# Reading an antibody interface on ClpS

The surface this antibody covers is a patch of helices and loops where acidic side chains lie beside exposed hydrophobic ones. It belongs to the ATP-dependent Clp protease adapter protein ClpS of Turicimonas muris. Every structure and outcome here is a computational prediction, and none comes from an assay.

Target sequence: MSCSQTGSSTRVKPKVKPYKRPNRWSVILHNDDVTTMEFVVMLLKEVFGKSTEDAMTIMLKVHEEGRGVAGIYSKDLAETKMMKSREMARAEGYPLKITIEENE

Starting Fv: VH: QVQLVQSGAEVKKPGASVKVSCKASGYNFTDSFIVWVRQAPGQGLEWMGDLNLAIGRAFYSENFKGRVTMTRDTSTSTVYMELSSLRSEDTAVYYCARRLSRWHVPAHWGQGTLVTVSS VL: DIQMTQSPSSLSASVGDRVTITCQASQDTSGFVSWYQQKPGKAPKLLIYYASLLDDGVPSRFSGSGSGQDYTLTISSLQPEDFATYYCLQKGIRTSTFGQGTKLEIK

Here is the predicted structure of the unmutated complex.
């Protein structure tokens, strides 16, 4: 006598272990010709908690290299910070591109 | 060579408006910001506002309570500052200035335009 | 809006003196402070931007320093052509604010 088993879902997330996983997502700021340096520094300090010195370093990297890492977080937090940053940029009329990417 | 040439001196009565022009040459007009600064006789410099020429966005000092408007005409490479509801304390030299890049500091200045408001 | 308190309002000094002028902001400016020199009847001239960067053609006796709320312009050995009025300018996200100026006079 065979019993058929009906799966309620074809995708079941693994159970969360009590041990927290490391942060694996970078939030990336991309260079453009319009967004001012003082806006980027303010953004890095207020959204990403950077010191003035670190914010200036990241801002200069974005300017010189075309992109810079604003911070590294869990996926959900990285998405939240990306969306907040974009909202703040668009509120000022800036085209600043912010993306996230998974590390390694 | 970058040049900013402003319109000539003006005499106005209280309650009138003035429109000062700033004609730019020697650089790509749309790659910059134009800043307006005034200086009353014997007084310091006062920031009035700026206009980002790439996106047409202006920011104004609250000290003018919406009396100031900054516009551009790309076909003539000219920026305008209009100040309305003039008062005697608006008597000043009005400067336009251009920042050299996205760095947001004025470095090239017009010659100034004296506006005198008297009854 | 950020207030910029510039001091002193006037200063008498001799050629060769070291001169220091300060600006204090009401809030952290993240180093977005510049310094201008103005002579009578002339438009201002940029000296220093982003707190410490010397504009092209400005003599090396001029220097800027500071961070946060406190910024300083220094002239290491005063020359006759340095007698002028000096202004700091703070640039914020939307607005800018000049200090009230420091008139530097020959003693």
């Amino acid at each position: 006598m065979s019993c058929s088993q009906t799966g309620s879902s074809t995708r079941v997330k693994p159970k969360v272990k009590p041990y927290k996983r490391p942060n694996r997502w970078s939030v990336i700021l991309h260079n453009d010709d319009v967004t001012t340096m003082e806006f980027v520094v303010m953004l890095l300090k207020e959204v990403f908690g950077k010191s003035t010195e670190d914010a200036m370093t990241i801002m200069l990297k974005v300017h010189e290299e075309g992109r810079g890492v604003a911070g590294i977080y869990s996926k959900d937090l990285a998405e939240t910070k990306m969306m907040k940053s974009r909202e703040m940029a668009r509120a000022e009329g800036y085209p600043l591109k912010i993306t996230i990417e998974e590390n390694e | 060579q970058v040049q900013l040439v402003q319109s000539g001196a003006e005499v106005k009565k209280p309650g009138a408006s003035v429109k000062v022009s700033c004609k730019a040459s020697g650089y790509n007009f749309t790659d910059s910001f134009i800043v307006w600064v005034r200086q009353a006789p014997g007084q310091g410099l006062e920031w009035m506002g700026d206009l980002n020429l790439a996106i047409g966005r202006a920011f104004y000092s609250e000290n003018f309570k919406g009396r100031v408007t900054m516009t551009r005409d790309t076909s003539t490479s000219t920026v305008y500052m209009e100040l309305s509801s003039l008062r005697s304390e608006d008597t000043a030299v009005y400067y336009c200035a251009r920042r050299l890049s996205r760095w947001h500091v004025p470095a090239h200045w017009g010659q100034g335009t004296l506006v005198t408001v008297s009854s | 809006d950020i207030q910029m308190t510039q001091s002193p309002s006037s200063l008498s000094a001799s050629v060769g003196d070291r001169v220091t002028i300060t600006c204090q902001a009401s809030q952290d400016t993240s180093g977005f402070v510049s310094w201008y020199q103005q002579k009578p009847g002339k438009a201002p001239k940029l000296l220093i931007y982003y707190a410490s960067l010397l504009d092209d053609g400005v003599p090396s006796r001029f220097s800027g320093s500071g961070s946060g709320q406190d910024y300083t312009l220094t002239i290491s050995s005063l020359q006759p052509e340095d007698f002028a009025t000096y202004y700091c300018l703070q640039k914020g996200i939307r607005t800018s604010t000049f200090g009230q100026g420091t008139k530097l006079e020959i003693k």

Numbering is sequential along each chain rather than following an antibody scheme. Binder residues carry VH or VL, and all others belong to the target. Each design is made from, and compared with, the best one so far, called the parent.

## The Glu38 helix and the rim around Gly93

Design 1. VL Tyr50 rests against Met37, while VL Gly92 only grazes Glu38. What happens with VL p.Tyr50Arg and VL p.Gly92Thr?

Prediction: The pair is computed to be highly unfavorable, and the model cannot place the binder reliably. Arginine may be a poor partner for methionine, or threonine may crowd a spot suited to glycine.

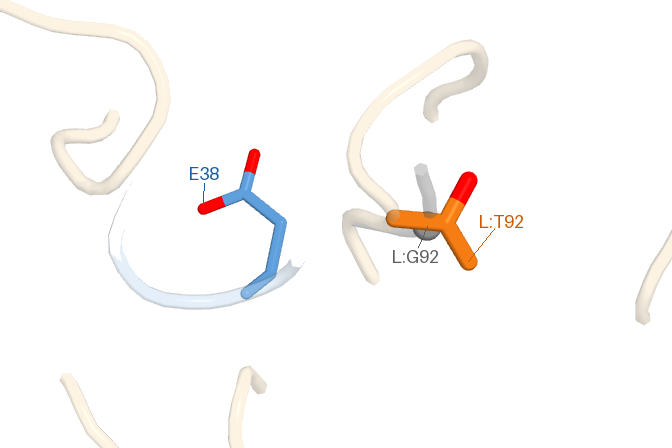
VL p.Gly92Thr near Glu38, overlaid on the parent's pose, with the old side chain gray, the new one orange and target residues blue. These views use one predicted model apiece and draw its polar contacts as dashes; a bond that most other predictions lack is treated as absent in the text.

Design 2. Next to VL Gly92, VL Ile93 lies against Glu38, Phe39 and Met42. Does the interface accept VL p.Gly92Ser with VL p.Ile93Val?

Prediction: This design is less likely to bind, by the model, and its pose is uncertain. Valine may fill the hydrophobic patch less fully, and serine may restrict the loop's backbone.

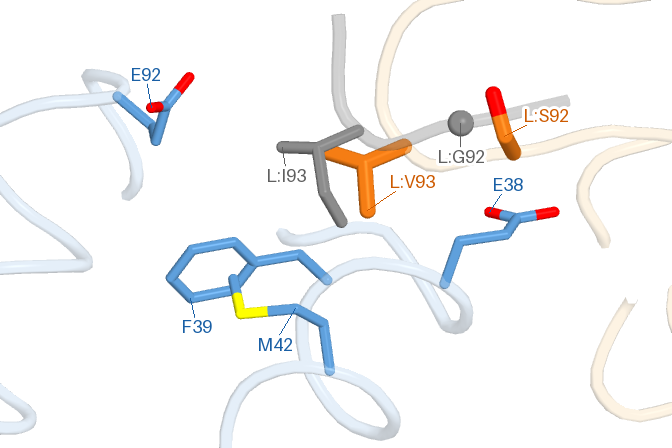
VL p.Ile93Val and VL p.Gly92Ser with Glu38, Phe39, Met42 and Glu92.

Design 3. VH Phe33 touches Thr36, VH His104 has no lasting contact, VL Ser30 hydrogen-bonds to Lys45, and VL Ile93 covers its helical patch. What follows from VH p.Phe33His, VH p.His104Glu, VL p.Ser30Glu and VL p.Ile93His?

Prediction: Together they are predicted to be very harmful, leaving no dependable pose. Making two hydrophobic contact residues more polar could explain this, as could adding acids near an acidic surface.

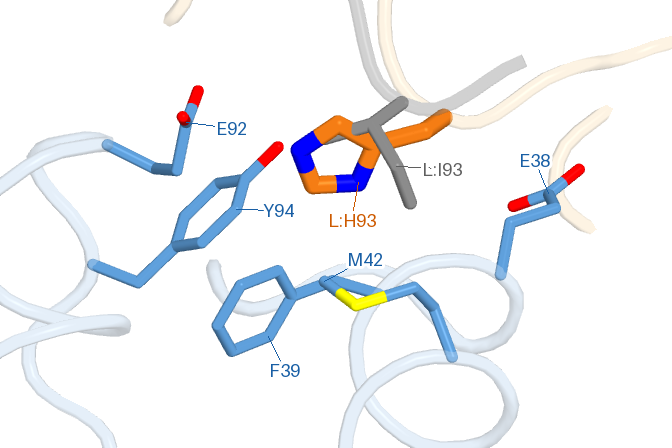
VL p.Ile93His with Glu38, Phe39, Met42, Glu92 and Tyr94.

Design 4. VH Ile55 sits on Val34 and Gly93, and VL Arg94 forms a salt bridge with Glu92. How do VH p.Ile55Phe and VL p.Arg94Gln fare?

Prediction: They are predicted to destabilize the complex, and the binding geometry is unresolved. Glutamine gives up the charge pairing, and a rigid ring may fit the rim less well.

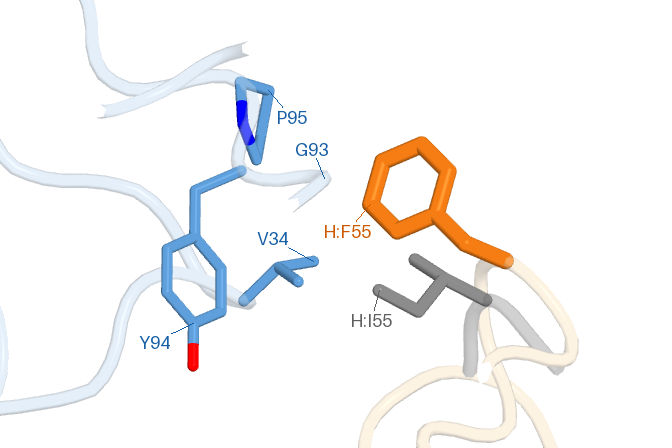
VH p.Ile55Phe with Val34, Gly93, Tyr94 and Pro95.

## The Asp32 loop and its neighbors

Design 5. VH Arg102 hydrogen-bonds to Asn31 and the Asp32 backbone and leans on Asp33 and Val34. VL Lys91 lies against Glu38 in a salt bridge. What do VH p.Arg102Asn and VL p.Lys91Thr do?

Prediction: The pair is computed to be strongly favorable, and this design becomes the parent. VH Asn102 hydrogen-bonds to the backbone of Asp32 and Thr35, makes a main-chain hydrogen bond with Met37, and nestles against Met37 and His63. VL Thr91 hydrogen-bonds to Glu38.

Elsewhere, VH Phe33 reaches Tyr94, VH Asp31 meets the like-charged Asp33, and VL Asp28 loses its salt bridge to Lys45. The shorter side chains may let the binder settle closer, although neither change is tested alone.

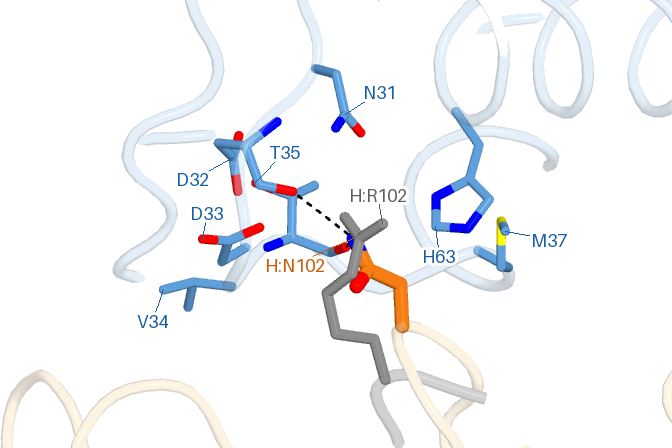
VH p.Arg102Asn with Asn31, Asp32, Asp33, Val34, Thr35, Met37 and His63.

Design 6. In this parent, VH Arg57 hydrogen-bonds to the Ala91 backbone. VH Arg99 bonds to the backbone of Asp33 and Val34 and also lies against Val34. What comes of VH p.Arg57Tyr with VH p.Arg99Phe?

Prediction: Binding is far less likely, by the model. Neither ring holds a stable contact, and VH Asp31 and VH Ala54 lose their packing too. Exposed backbone carbonyls probably favor arginine's long reach and multiple hydrogen-bond donors.

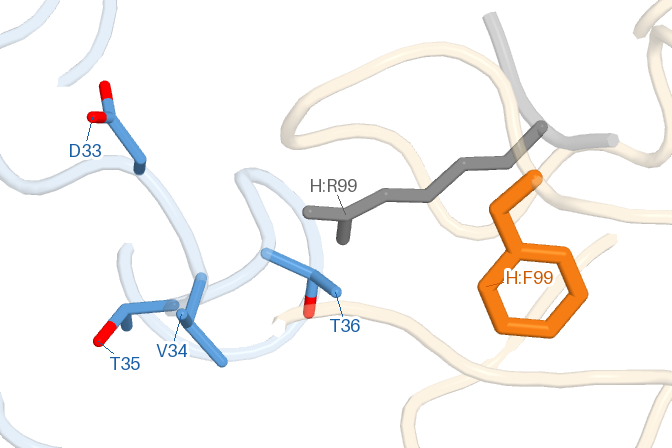
VH p.Arg99Phe with Asp33, Val34, Thr35 and Thr36.

Design 7. VL Phe32 covers Met37, Glu38, Val41 and Met56, and VL Ile93 covers Glu38, Phe39 and Met42. What is the effect of VL p.Phe32Lys and VL p.Ile93Lys?

Prediction: A large destabilization is predicted, with no trustworthy pose. Despite the nearby Glu38, both sites are mostly nonpolar, and burying charges there is probably costly.

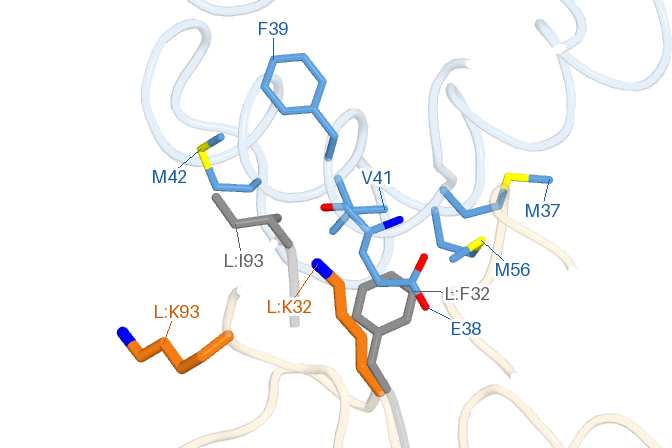
VL p.Phe32Lys and VL p.Ile93Lys, overlaid on the parent's pose, with Met37, Glu38, Phe39, Val41, Met42 and Met56.

Design 8. VH Asn102 holds its backbone bonds and touches Met37 and His63. VH His104 now lies on Thr36 and Glu38, bonding to the latter through its own backbone. How does the complex respond to VH p.Asn102Lys and VH p.His104Lys?

Prediction: The changes are predicted to be harmless but no improvement, so the parent stays. VH Lys102 keeps the bonds to Asp32 and Met37, loses the one to Thr35, and adds bonds to Asn31 and His63. VH Lys104 repeats the histidine's contacts, and VH Arg57 engages Glu92. Main-chain bonds can survive a side-chain swap, which may explain the tolerance.

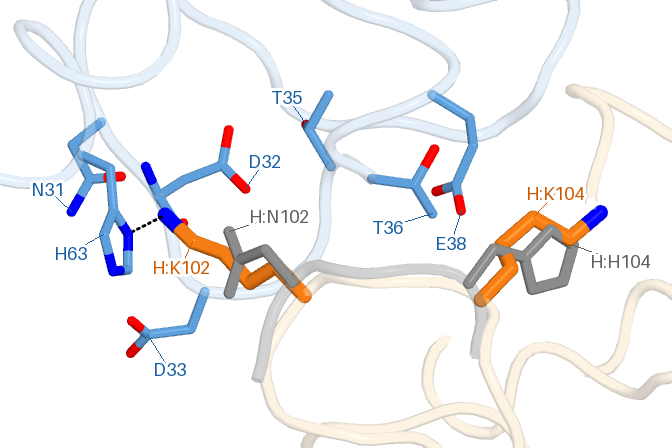
VH p.Asn102Lys and VH p.His104Lys with Asn31, Asp32, Asp33, Thr35, Thr36, Glu38 and His63.

## Around Glu92 and Tyr94

Design 9. VH Asn52 brushes Val34, Glu92, Gly93 and Tyr94. VH Ala54 touches Val34, VL Tyr50 now rests on Met56, and VL Arg94 pairs with Glu92. What results from VH p.Asn52Lys, VH p.Ala54Glu, VL p.Tyr50Gly and VL p.Arg94Lys?

Prediction: The set is computed to be very unfavorable, and no reliable pose emerges. New charges beside Val34 and the loss of a ring over Met56 are both plausible causes.

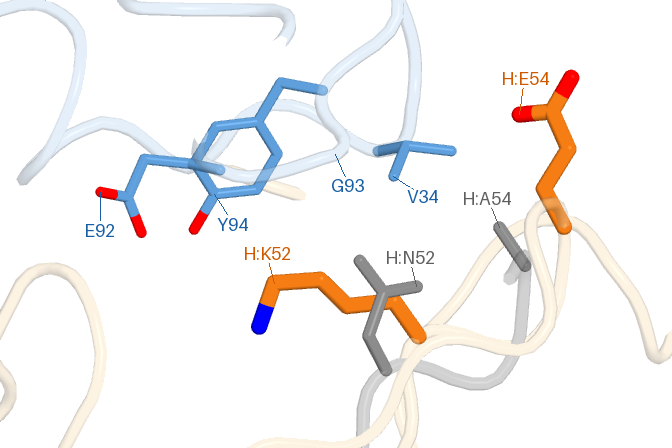
VH p.Asn52Lys and VH p.Ala54Glu with Val34, Glu92, Gly93 and Tyr94.

Design 10. VH Asn52 skims that same rim, VH His104 lies on Thr36 and Glu38, VH Val105 grazes Glu38, and VL Arg94 bridges to Glu92. What about VH p.Asn52Leu, VH p.His104Lys, VH p.Val105Thr and VL p.Arg94His?

Prediction: The combination is predicted to be helpful, and all four changes pass into the new parent. VH Leu52 packs against Tyr94. VL His94 touches and hydrogen-bonds to Glu92, while VH Arg57 takes over the salt bridge and also bonds to that residue's backbone. VH Lys104 and VH Thr105 contact the target much as their predecessors do. Better packing and pairing at the rim may account for the gain, but no single change can be credited.

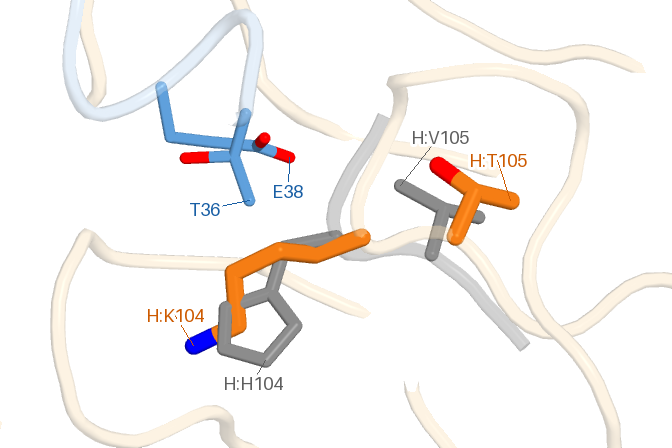
VH p.His104Lys and VH p.Val105Thr with Thr36 and Glu38.

Design 11. VH Phe33 spans Thr36 and Tyr94, and VH Ser101 has only a glancing contact with His63. Where do VH p.Phe33Ile and VH p.Ser101Lys lead?

Prediction: They are predicted to destabilize the complex severely. VH Ile33 merely brushes Thr36, and VH Lys101 scarcely reaches Asp33. VH Arg99 trades its backbone bonds for a salt bridge with Glu38, while VH Asn102 shifts its packing from Met37 to Val34 and Thr35. The new salt bridge apparently cannot repay the lost ring contact and backbone bonds.

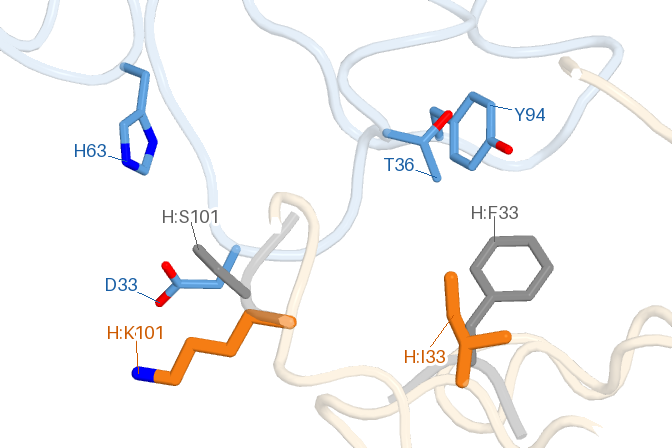
VH p.Phe33Ile and VH p.Ser101Lys with Asp33, Thr36, His63 and Tyr94.

Design 12. With VH Phe33 on Thr36 and Tyr94, and VL Gly92 at the edge of Glu38, how are VH p.Phe33Tyr and VL p.Gly92Ala received?

Prediction: By the model, this design is much less likely to bind, and its placement is uncertain. Only a hydroxyl and a methyl are added, which suggests that at least one site has little room.

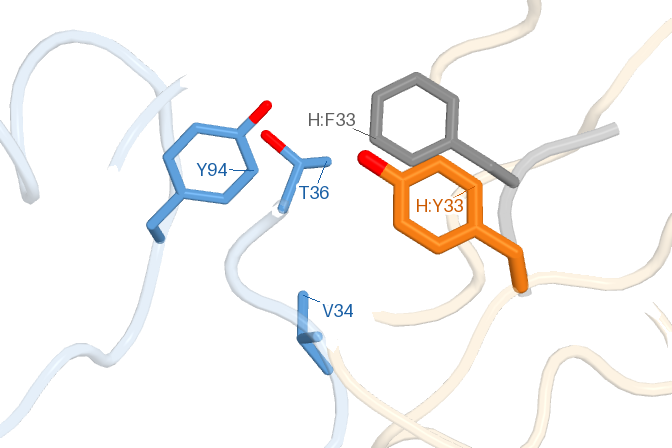
VH p.Phe33Tyr with Val34, Thr36 and Tyr94.

## Along the Met37 helix

Design 13. VL Ser30 hydrogen-bonds to Lys45, and VL Phe32 covers Met37, Glu38 and Val41. What is expected of VL p.Ser30Gln with VL p.Phe32Lys?

Prediction: The pair is predicted to be highly harmful, with no well-defined pose. Lysine again replaces a ring on nonpolar surface and is the likelier cause, though glutamine may contribute.

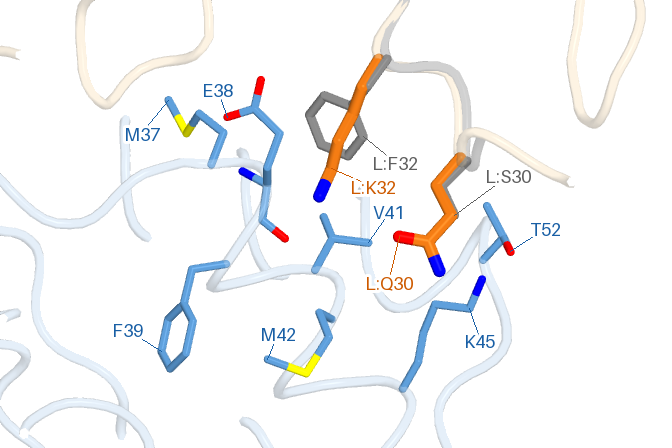
VL p.Phe32Lys and VL p.Ser30Gln, overlaid on the parent's pose, with Met37, Glu38, Val41, Met42 and Lys45.

Design 14. VL Thr91 hydrogen-bonds to Glu38, and VL Ile93 touches Glu38 and Met42. How does the model judge VL p.Thr91Tyr with VL p.Ile93Val?

Prediction: It computes them to be strongly unfavorable. VL Tyr91 presses on Glu38 without the hydrogen bond, while VL Val93 still reaches Glu38, Phe39 and Met42. VH Asp31 leaves Asp33, and VH Arg57 loses its bond to the Glu92 backbone. These distant losses suggest that the bulky ring may shift the whole binder.

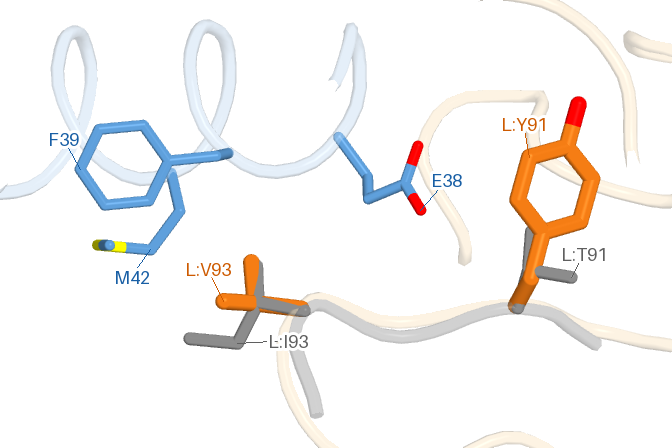
VL p.Ile93Val and VL p.Thr91Tyr with Glu38, Phe39 and Met42.

Design 15. VH Asp31 sits against the like-charged Asp33. VH Lys104 lies on Thr36 and Glu38, with a main-chain bond to Glu38. What do VH p.Asp31Trp and VH p.Lys104Asn bring?

Prediction: The outcome is computed to be unfavorable. Yet VH Trp31 still touches Asp33, VH Asn104 keeps the lysine's contacts, and VL Ile93 gains Phe39. The contacts do not explain this result.

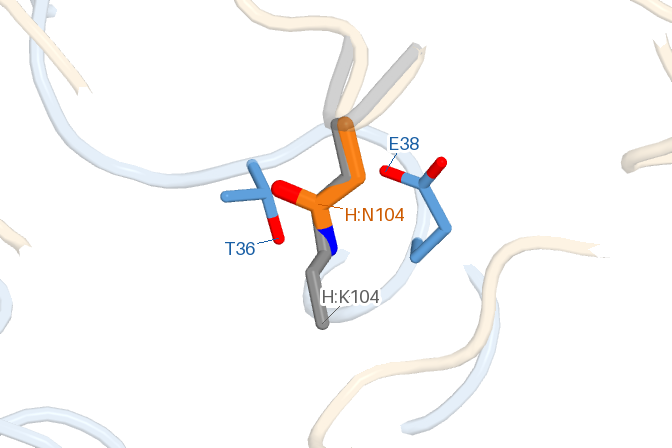
VH p.Lys104Asn with Thr36 and Glu38.

Design 16. VH Asn102 bonds to the backbone of Asp32 and Met37 and touches Asp33, Met37 and His63. VH Trp103 lies across Met37, Met59 and Leu60. What happens with VH p.Asn102Phe and VH p.Trp103Asp?

Prediction: The complex is predicted to be greatly destabilized. VH Phe102 touches Met37 and His63 but makes no hydrogen bonds, and VH Asp103 finds no lasting partner. VH Asp31 and VH Arg99 lose contacts with Asp33, although VL Asp28 gains a bond to Thr52. The design probably suffers from losing both polar anchoring and hydrophobic cover.

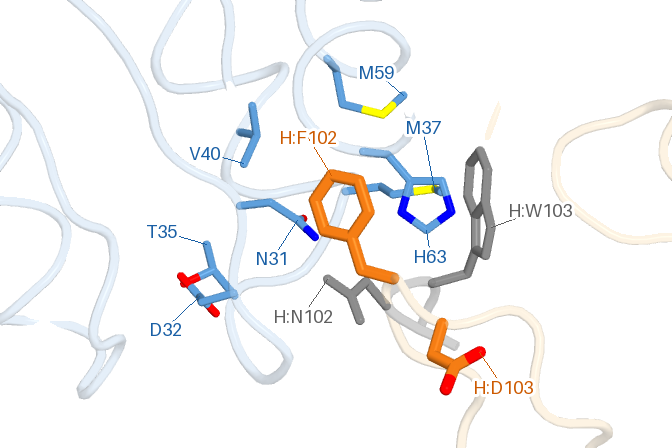
VH p.Asn102Phe and VH p.Trp103Asp with Asn31, Asp32, Thr35, Met37, Met59 and His63.

Design 17. VL Gly92 skirts Glu38, and VL Ile93 rests on Glu38 and Met42. How do VL p.Gly92Phe and VL p.Ile93Thr turn out?

Prediction: Binding becomes far less likely, by the model, which settles on no convincing pose. The ring may lack space, and threonine offers Met42 less nonpolar surface.

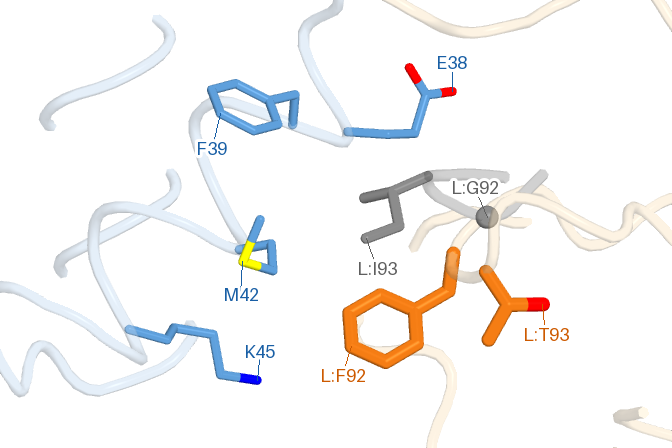
VL p.Ile93Thr and VL p.Gly92Phe, overlaid on the parent's pose, with Glu38, Phe39, Met42 and Lys45.

Design 18. VH Leu52 touches Tyr94, VH Lys104 lies on Thr36 and Glu38, VL Phe32 covers Met37, Glu38 and Val41, and VL Tyr50 meets Met56. What follows from VH p.Leu52Met, VH p.Lys104Thr, VL p.Phe32Lys and VL p.Tyr50Trp?

Prediction: These changes are predicted to be very harmful, and the pose is unreliable. All three designs carrying VL Lys32 fall far behind their parents, which casts suspicion on it, though it never appears alone.

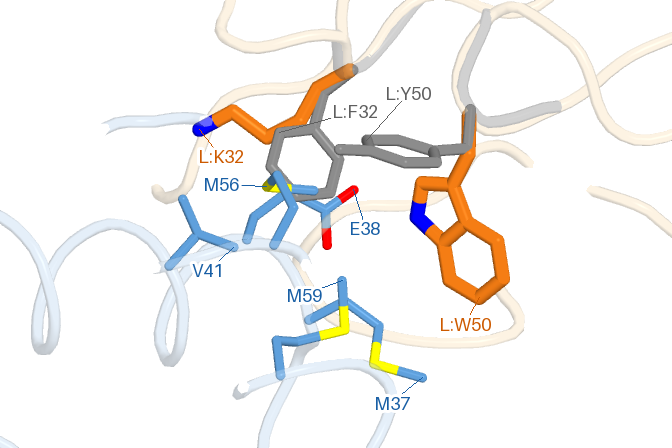
VL p.Phe32Lys and VL p.Tyr50Trp, overlaid on the parent's pose, with Met37, Glu38, Val41, Met56 and Met59.

## What the ClpS surface asks of a binder

Design 10 is the best overall, with a confidently modelled interface, and is predicted to be far more likely to bind than the start. It carries VH p.Asn52Leu, VH p.Arg102Asn, VH p.His104Lys, VH p.Val105Thr, VL p.Lys91Thr and VL p.Arg94His.

Its sequence: VH: QVQLVQSGAEVKKPGASVKVSCKASGYNFTDSFIVWVRQAPGQGLEWMGDLLLAIGRAFYSENFKGRVTMTRDTSTSTVYMELSSLRSEDTAVYYCARRLSNWKTPAHWGQGTLVTVSS VL: DIQMTQSPSSLSASVGDRVTITCQASQDTSGFVSWYQQKPGKAPKLLIYYASLLDDGVPSRFSGSGSGQDYTLTISSLQPEDFATYYCLQTGIHTSTFGQGTKLEIK

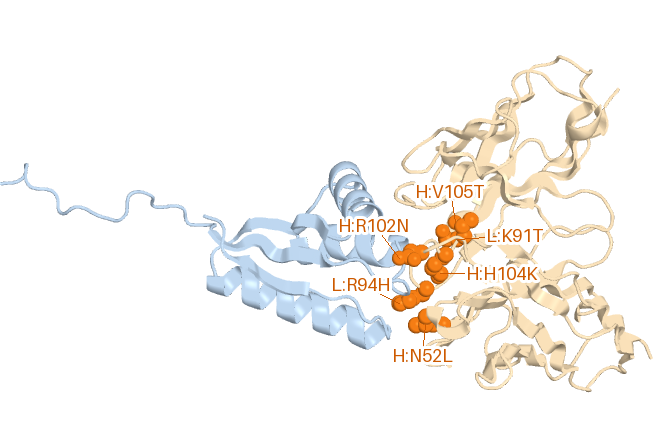
The whole final complex, with the target pale blue, the binder pale orange and side chains that differ from the start as orange spheres.

Because changes always come in groups, preferences at single positions are inferences. The predictions favor hydrophobic cover on the helices: VH Trp103 over Met37, Met59 and Leu60, VL Phe32 over Met37 and Val41, VL Tyr50 on Met56, and VL Ile93 on Met42. At Tyr94 they favor VH Phe33 and VH Leu52.

For the backbone from Asp32 to Val34, they favor hydrogen-bond donors, namely VH Arg99 and asparagine or lysine at VH 102. Glu38 appears well served by the small, polar VL Thr91 and the main chain of VH 104, where histidine and lysine both fit. Glu92 pairs with VH Arg57 and VL His94, and Lys45 with VL Ser30.

The predictions disfavor charged or polar replacements for the hydrophobic contacts, aromatic rings in place of the hydrogen-bonding residues, and any of the tested side chains in place of VL Gly92. On this acidic surface, close fit and backbone hydrogen bonds appear to matter more than added positive charge.